# Changing a nanobody against a MarR family regulator

The surface this nanobody covers is made of β-strands and their neighboring loops and helices, mixing charged groups with hydrophobic side chains. It belongs to a MarR family winged helix-turn-helix transcriptional regulator from Brevibacillus. All structures and binding effects here come from computation, not experiment.

Target, possibly one domain of the protein: MPFPSDVLLAISKRMTDSSWEILQILKSKESLAILDLMALSQLKQSKFSTELARLDGAALIEQQKDPKDNRRIFVSINENGLAIMSYRS

Starting nanobody: QVQLQESGGGLEQAGDSLRLSCAASGLSISIKSFGWFRQAPGKEREFVAYIRGSDGSTYYTNSVKGRFTISRDNAKNTVYLQMNSLKPEDTAVYYCARKLGGGDPRSVEGYYYWGQGTQVTVSS

Modelled complex:
């Protein structure tokens, strides 16, 4: 179940344009290796890491290690990440 | 620990229906993408059906279109394959699997968690 609407609204006010764009990429692709997501975002590593941490800390995404190569990480949008997209102003 | 457990396989006659279940543990299936594959004796594992997590859209291999339906029940954390109008050529071990990444849903390459399989046997 996604977060209540008042929680989603509060989180949405703390989102940046870059964090919205990362969510949009994940909505369209569902799941991506972290380096592919960074490349599509066109953000430099430091800003990408900051925005990804923002999304992860808000519980809008999930990260999962690649079982074939434990140095790769996949990023996926979750129910809260999908729900919050309707709050973008 | 993520685990996928298939069940519901069995011996059926041609024309019968059967529903396979894939119970997930260690993750919520909500908005996640899953596929069903099958492997007949002496053959490679082949794509059967896929459900996209974000929008619920589905894809099927041509030989099962109109007969098989992939679905999910988030409350039971289970993915299903409804198999109608079974044919002897549907005889196989059926596997469910979780897709990660944006690659072709019909390829085994993008599936990282697999169940142990459930046998479906269809006699004429």
């Amino acid at each position: 179940m996604p977060f209540p609407s008042d929680v989603l609204l509060a989180i949405s006010k703390r989102m940046t344009d870059s964090s919205w764009e990362i969510l949009q990429i994940l909505k369209s692709k569902e799941s991506l290796a972290i380096l592919d997501l960074m490349a599509l975002s066109q953000l430099k590593q430091s800003k990408f890491s900051t925005e990804l941490a923002r999304l992860d800390g808000a519980a809008l995404i999930e990260q999962q290690k690649d079982p074939k190569d434990n140095r790769r990480i996949f990023v996926s949008i979750n129910e809260n990440g999908l729900a919050i997209m309707s709050y973008r102003s | 620990q993520v685990q996928l457990q298939e069940s519901g396989g069995g011996l059926e006659q041609a024309g019968d229906s059967l529903r396979l279940s894939c119970a997930a543990s260690g993750l919520s299936i909500s908005i996640k993408s899953f596929g069903w594959f099958r492997q007949a004796p002496g053959k490679e594992r082949e794509f059967v059906a896929y459900i996209r997590g974000s929008d619920g859209s589905t894809y099927y291999t041509n030989s099962v279109k109109g007969r098989f339906t992939i679905s999910r029940d988030n409350a039971k954390n289970t993915v299903y394959l409804q198999m109608n109008s079974l044919k002897p050529e549907d005889t196989a071990v059926y596997y469910c699997a979780r897709k990660l990444g944006g690659g072709d849903p019909r390829s085994v390459e993008g599936y990282y968690y697999w169940g142990q399989g459930t046998q479906v046997t269809v006699s004429s």

Numbering is sequential along each chain, not by an antibody scheme. Each trial changes the incumbent, the best design so far, and is compared with it.

## Trial 1: E109→F

What does an aromatic ring do at this CDR3 position?

Prediction: E109→F ranks about the same, so the incumbent stays. Neither side chain makes lasting contact with the target, which probably explains the indifference.

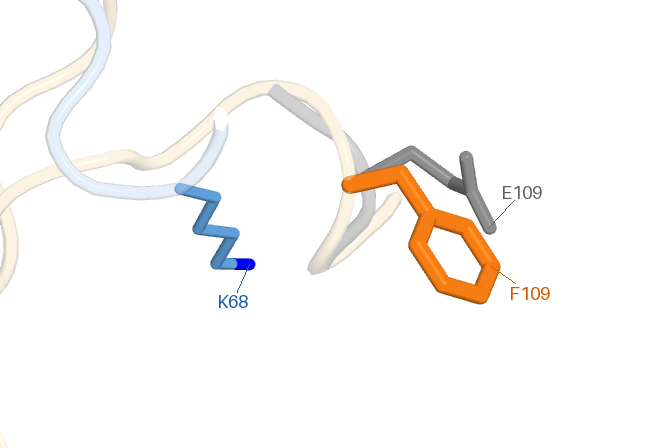
E109→F, with the old side chain gray, the new one orange and target K68 blue. Each close-up shows one of several predicted models, with close polar atoms joined by dashes; the description keeps to bonds found in a majority of the models.

## Trial 2: R52→K

How does lysine compare with arginine in CDR2?

Prediction: R52→K leaves predicted binding essentially unchanged and is not kept. Lysine still rests against target E30 but loses arginine's salt bridge to it, while binder I31 gains contact with target I77. The bridge may be dispensable.

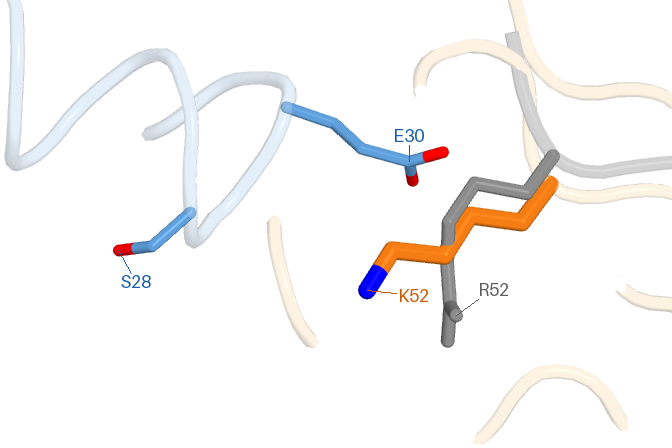
R52→K with target S28 and E30.

## Trial 3: G53→K + G101→Q

What happens when glycines in CDR2 and CDR3 acquire long side chains?

Prediction: G53→K + G101→Q is computed to be unfavorable and is dropped. Binder G53 grazes target E30, and G101 hydrogen-bonds through its backbone to target S31. The variant has no reliable modelled placement, so crowding at either site is only a guess.

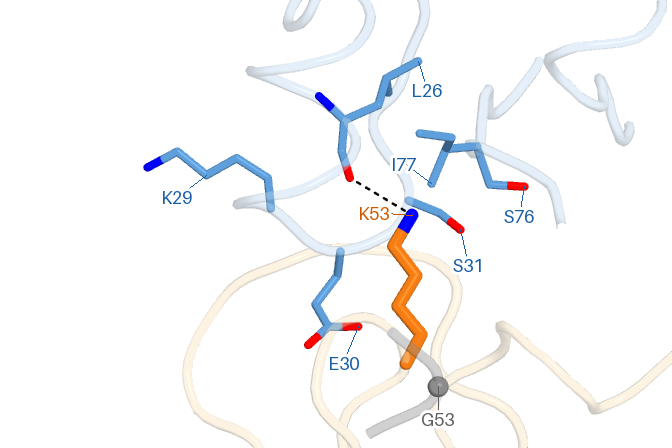
G53→K with target residues including K29, E30 and S31.

## Trial 4: I31→P + S54→F

How do proline in CDR1 and phenylalanine in CDR2 fare together?

Prediction: I31→P + S54→F ranks level with the incumbent, which remains. Proline retains isoleucine's packing against target N78, E79 and L82. Phenylalanine trades serine's hydrogen bond to target E30 for contact with target K27 and L82. Gains and losses may cancel.

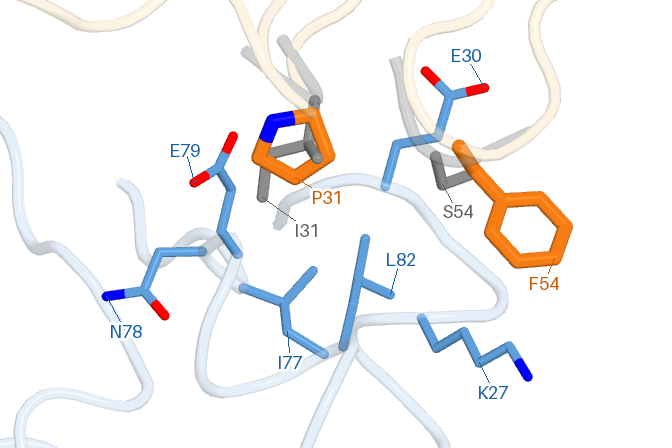
I31→P + S54→F with target residues including K27, E30, E79 and L82.

## Trial 5: S30→Y + I31→N

What follows from placing tyrosine beside asparagine in CDR1?

Prediction: With S30→Y + I31→N, predicted binding is weaker, and the incumbent holds. Binder S30 hydrogen-bonds to target E79, and I31 lies against target L82. Added bulk or lost hydrophobic character could be responsible, but the new complex is too uncertain to tell.

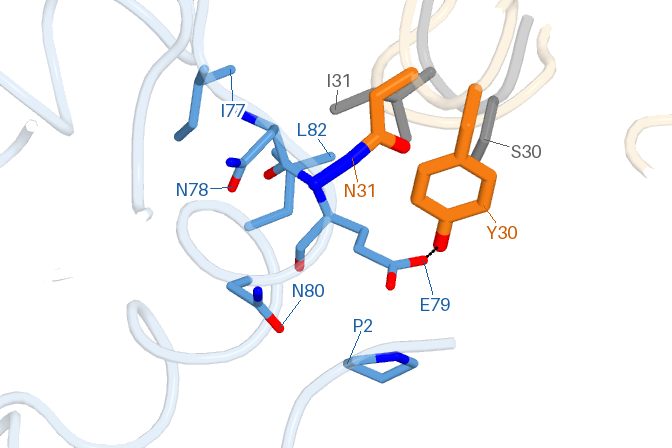
S30→Y + I31→N with target residues including N78, E79 and L82.

## Trial 6: R98→G + Y111→F

What comes of trimming polar groups from CDR3?

Prediction: R98→G + Y111→F ranks worse and is set aside, with no dependable binding geometry. Binder R98 hydrogen-bonds to target Q64, whereas Y111 only brushes target K68. Losing arginine seems the likelier cause, though neither change is tested alone.

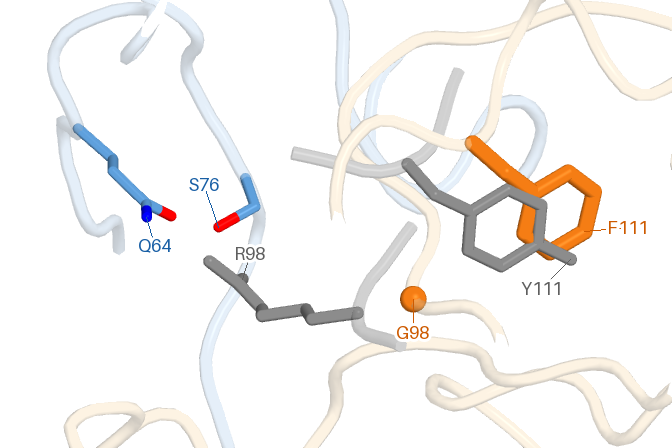
R98→G + Y111→F with target Q64 and S76.

## Trial 7: L100→V

How does a shorter hydrophobic side chain behave in CDR3?

Prediction: L100→V is predicted to bind worse, so leucine stays. It packs against the ring of target F74. Valine may lack the reach, although the variant cannot be positioned well enough to show this.

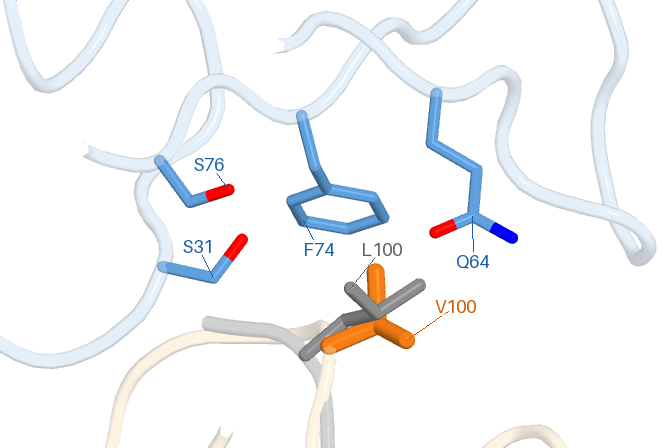
L100→V with target S31, Q64, F74 and S76.

## Trial 8: I31→F + G101→V

What is the effect of larger nonpolar residues in CDR1 and CDR3?

Prediction: I31→F + G101→V ranks below the incumbent and is discarded. Phenylalanine might overfill isoleucine's site beside target L82, or valine might disturb glycine's backbone bond to target S31. No trustworthy structure emerges to separate these possibilities.

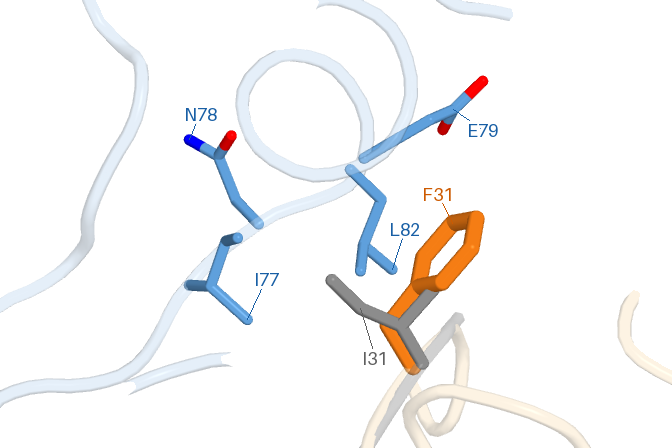
I31→F with target I77, N78, E79 and L82.

## Trial 9: Y112→E

What happens when a CDR3 tyrosine becomes an acid?

Prediction: Y112→E weakens predicted binding and is not adopted. Tyrosine lies across target D66, P67, K68 and F74. Glutamate's placement is unresolved, but its charge plausibly suits neither the nonpolar rings nor the acidic D66.

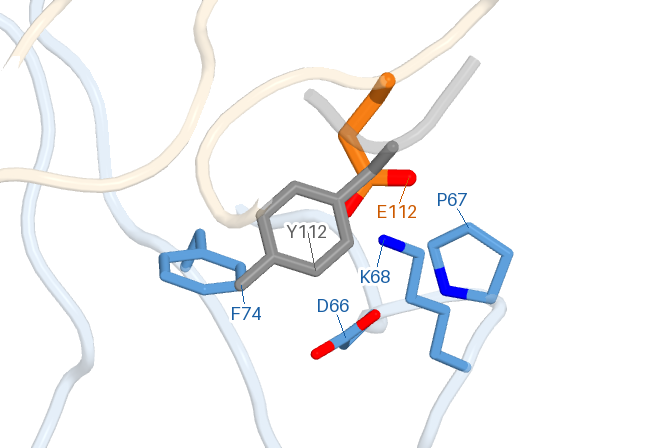
Y112→E with target D66, P67, K68 and F74.

## Trial 10: I31→V + Y112→P

How do smaller nonpolar residues fare in CDR1 and CDR3?

Prediction: I31→V + Y112→P ranks better and becomes the incumbent. Valine keeps the contacts with target N78, E79 and L82. Proline touches target P67 and F74 but gives up D66 and K68, and binder Y113 lets go of target Q64. These losses do not explain the gain. Proline may stiffen the loop, but neither change can be credited separately.

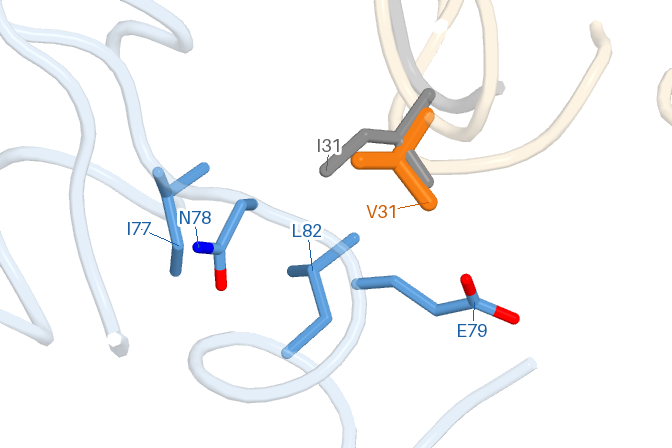
I31→V with target I77, N78, E79 and L82.

## Trial 11: S54→V

What does exchanging a CDR2 hydroxyl for a branched hydrocarbon do?

Prediction: S54→V is computed to be favorable and is carried forward. Serine's hydrogen bond to target E30 gives way to packing against that residue. Binder R52 gains a hydrogen bond to the backbone of target S28, while binder S30 loses its bond to target E79. Compact nonpolar contact seems to suit this position.

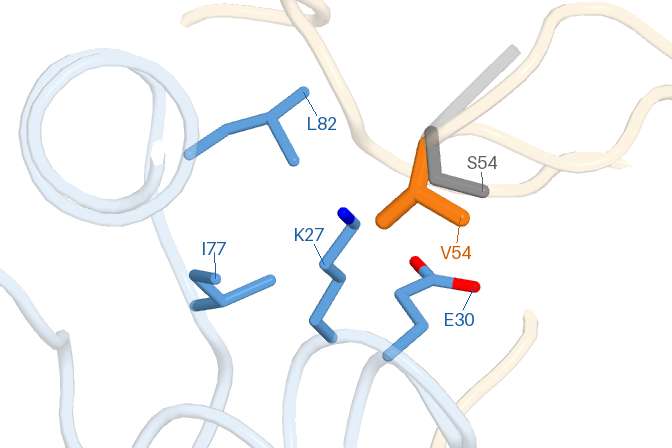
S54→V with target K27, E30, I77 and L82.

## Trial 12: S33→D + Y113→F

What follows when hydroxyl-bearing residues in CDR1 and CDR3 are replaced?

Prediction: S33→D + Y113→F ranks far worse and is rejected. Serine's hydrogen bonding to target E30 is replaced by an acid pressed against an acid. Phenylalanine touches target Q64 and P67 but loses tyrosine's bond to the backbone of target K65, and binder R98 releases target Q64. Repulsion and lost hydrogen bonds could both contribute.

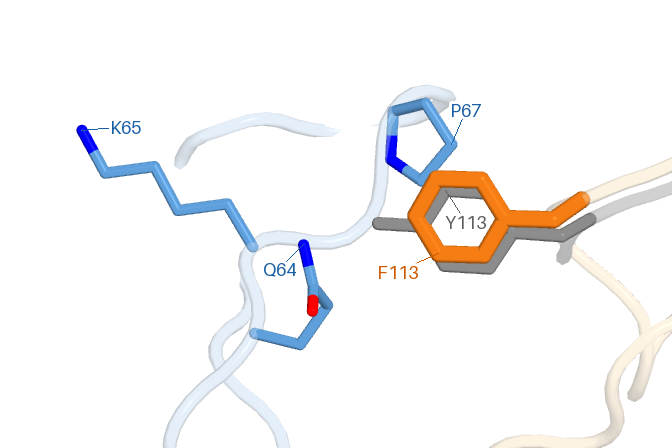
Y113→F with target Q64, K65 and P67.

## Trial 13: G102→D

How does an acid fare in place of this CDR3 glycine?

Prediction: G102→D gives stronger predicted binding and joins the incumbent. Glycine only skims target S31 and L32, whereas aspartate packs against L32 and forms a salt bridge with target K29. These gains apparently outweigh the nearby negative charge of target D36.

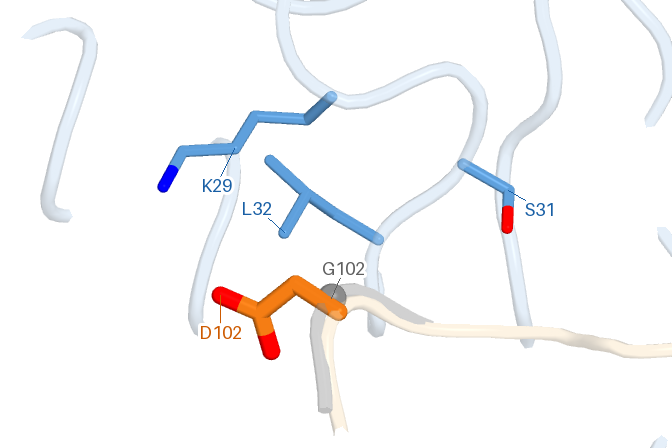
G102→D with target K29, S31 and L32.

## Trial 14: R52→P + P112→G

What results from adding a proline to CDR2 and removing one from CDR3?

Prediction: R52→P + P112→G is predicted to bind worse, leaving the incumbent in place. Binder position 52 loses its hydrogen bond to the backbone of target S28, and position 112 nearly loses touch with target P67. Both changes also alter backbone flexibility, so the cause is unclear.

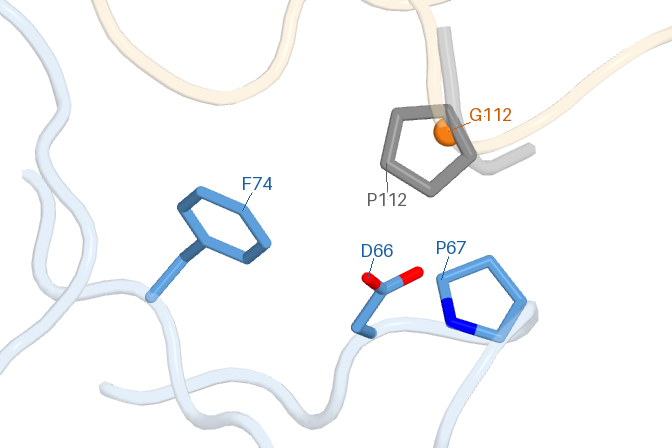
P112→G with target D66, P67 and F74.

## Trial 15: L100→Y

What does tyrosine do opposite target F74?

Prediction: L100→Y is computed to be strongly unfavorable, and leucine is retained. Tyrosine still touches F74 and adds packing and a hydrogen bond with target Q64, while binder D102 shifts its packing from target L32 to K29. The contacts do not account for so large a drop. Since valine also ranks worse, this site may need leucine's particular shape.

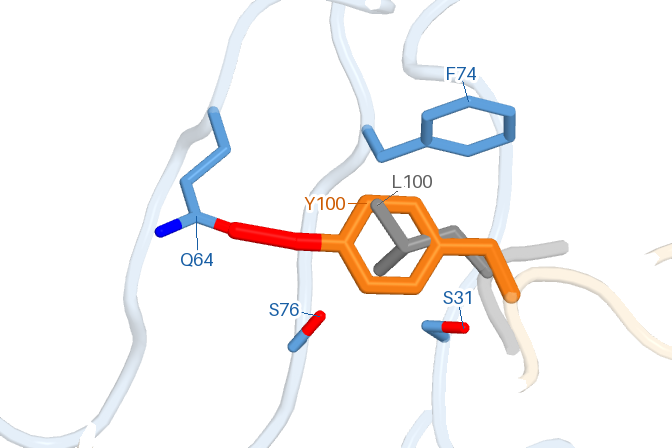
L100→Y with target S31, Q64, F74 and S76.

## Trial 16: E109→F

How does this change fare in the current incumbent?

Prediction: E109→F again makes no appreciable difference to the ranking and is left out. Neither residue engages the target consistently.

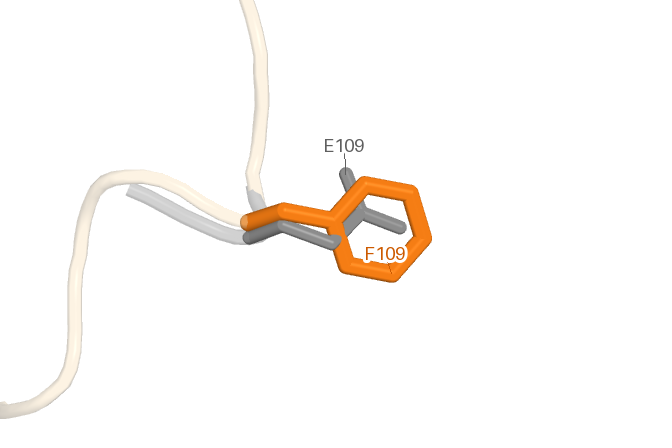
E109→F, with no target residue near enough to draw.

## Trial 17: R52→N

What does a short, neutral amide do in CDR2?

Prediction: R52→N is predicted to bind better and is kept. Asparagine makes no persistent target contact, so arginine's bond to the backbone of target S28 disappears, as does the bond from binder R98 to target Q64. These losses leave the improvement unexplained.

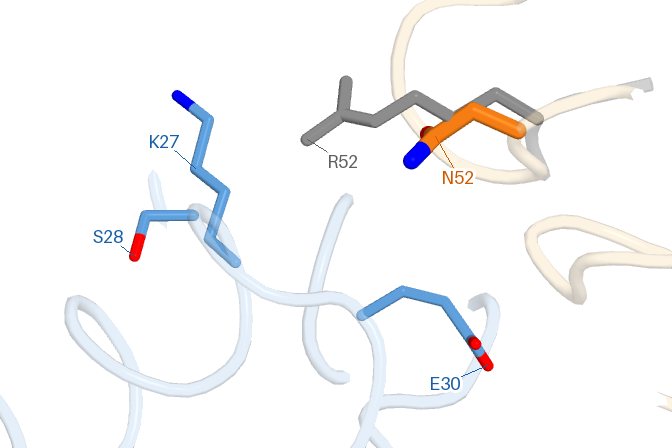
R52→N with target K27, S28 and E30.

## The resulting design

The best design carries I31→V + R52→N + S54→V + G102→D + Y112→P. It ranks far better than the start, and its interface is predicted with confidence.

Final nanobody: QVQLQESGGGLEQAGDSLRLSCAASGLSISVKSFGWFRQAPGKEREFVAYINGVDGSTYYTNSVKGRFTISRDNAKNTVYLQMNSLKPEDTAVYYCARKLGDGDPRSVEGYPYWGQGTQVTVSS

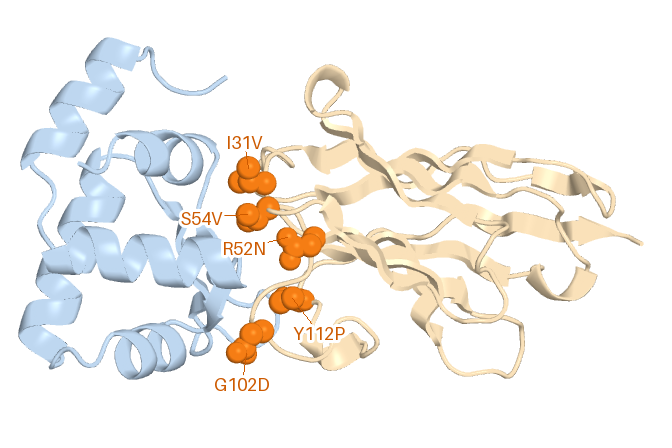
The final complex, target pale blue and binder pale orange, with side chains that differ from the start as orange spheres.

## What this target wants

The predictions favor compact nonpolar side chains at the packing sites. Binder V31 and V54 both meet target L82, while binder L100 and P112 meet target F74. Leucine at 100 outranks both the smaller and the larger alternative tried.

The target's acids are matched by hydroxyls and positive charges: binder S30 with target E79, binder K32 with target E62, and binder S33 and R98 with target E30. Binder G101 and Y113 add hydrogen bonds to target S31 and the backbone of target K65, respectively. Aspartate is favored at binder 102, against target L32, although its salt bridge to target K29 is absent from the final model. Asparagine is preferred at binder 52 without steady contact, and position 109 appears to offer little.

The predictions argue against valine or tyrosine at binder 100 and glutamate at 112. On weaker evidence from paired changes, they also discourage an acid at 33, asparagine or phenylalanine at 31, enlarging G53 or G101, and stripping the polar groups from R98 or Y113.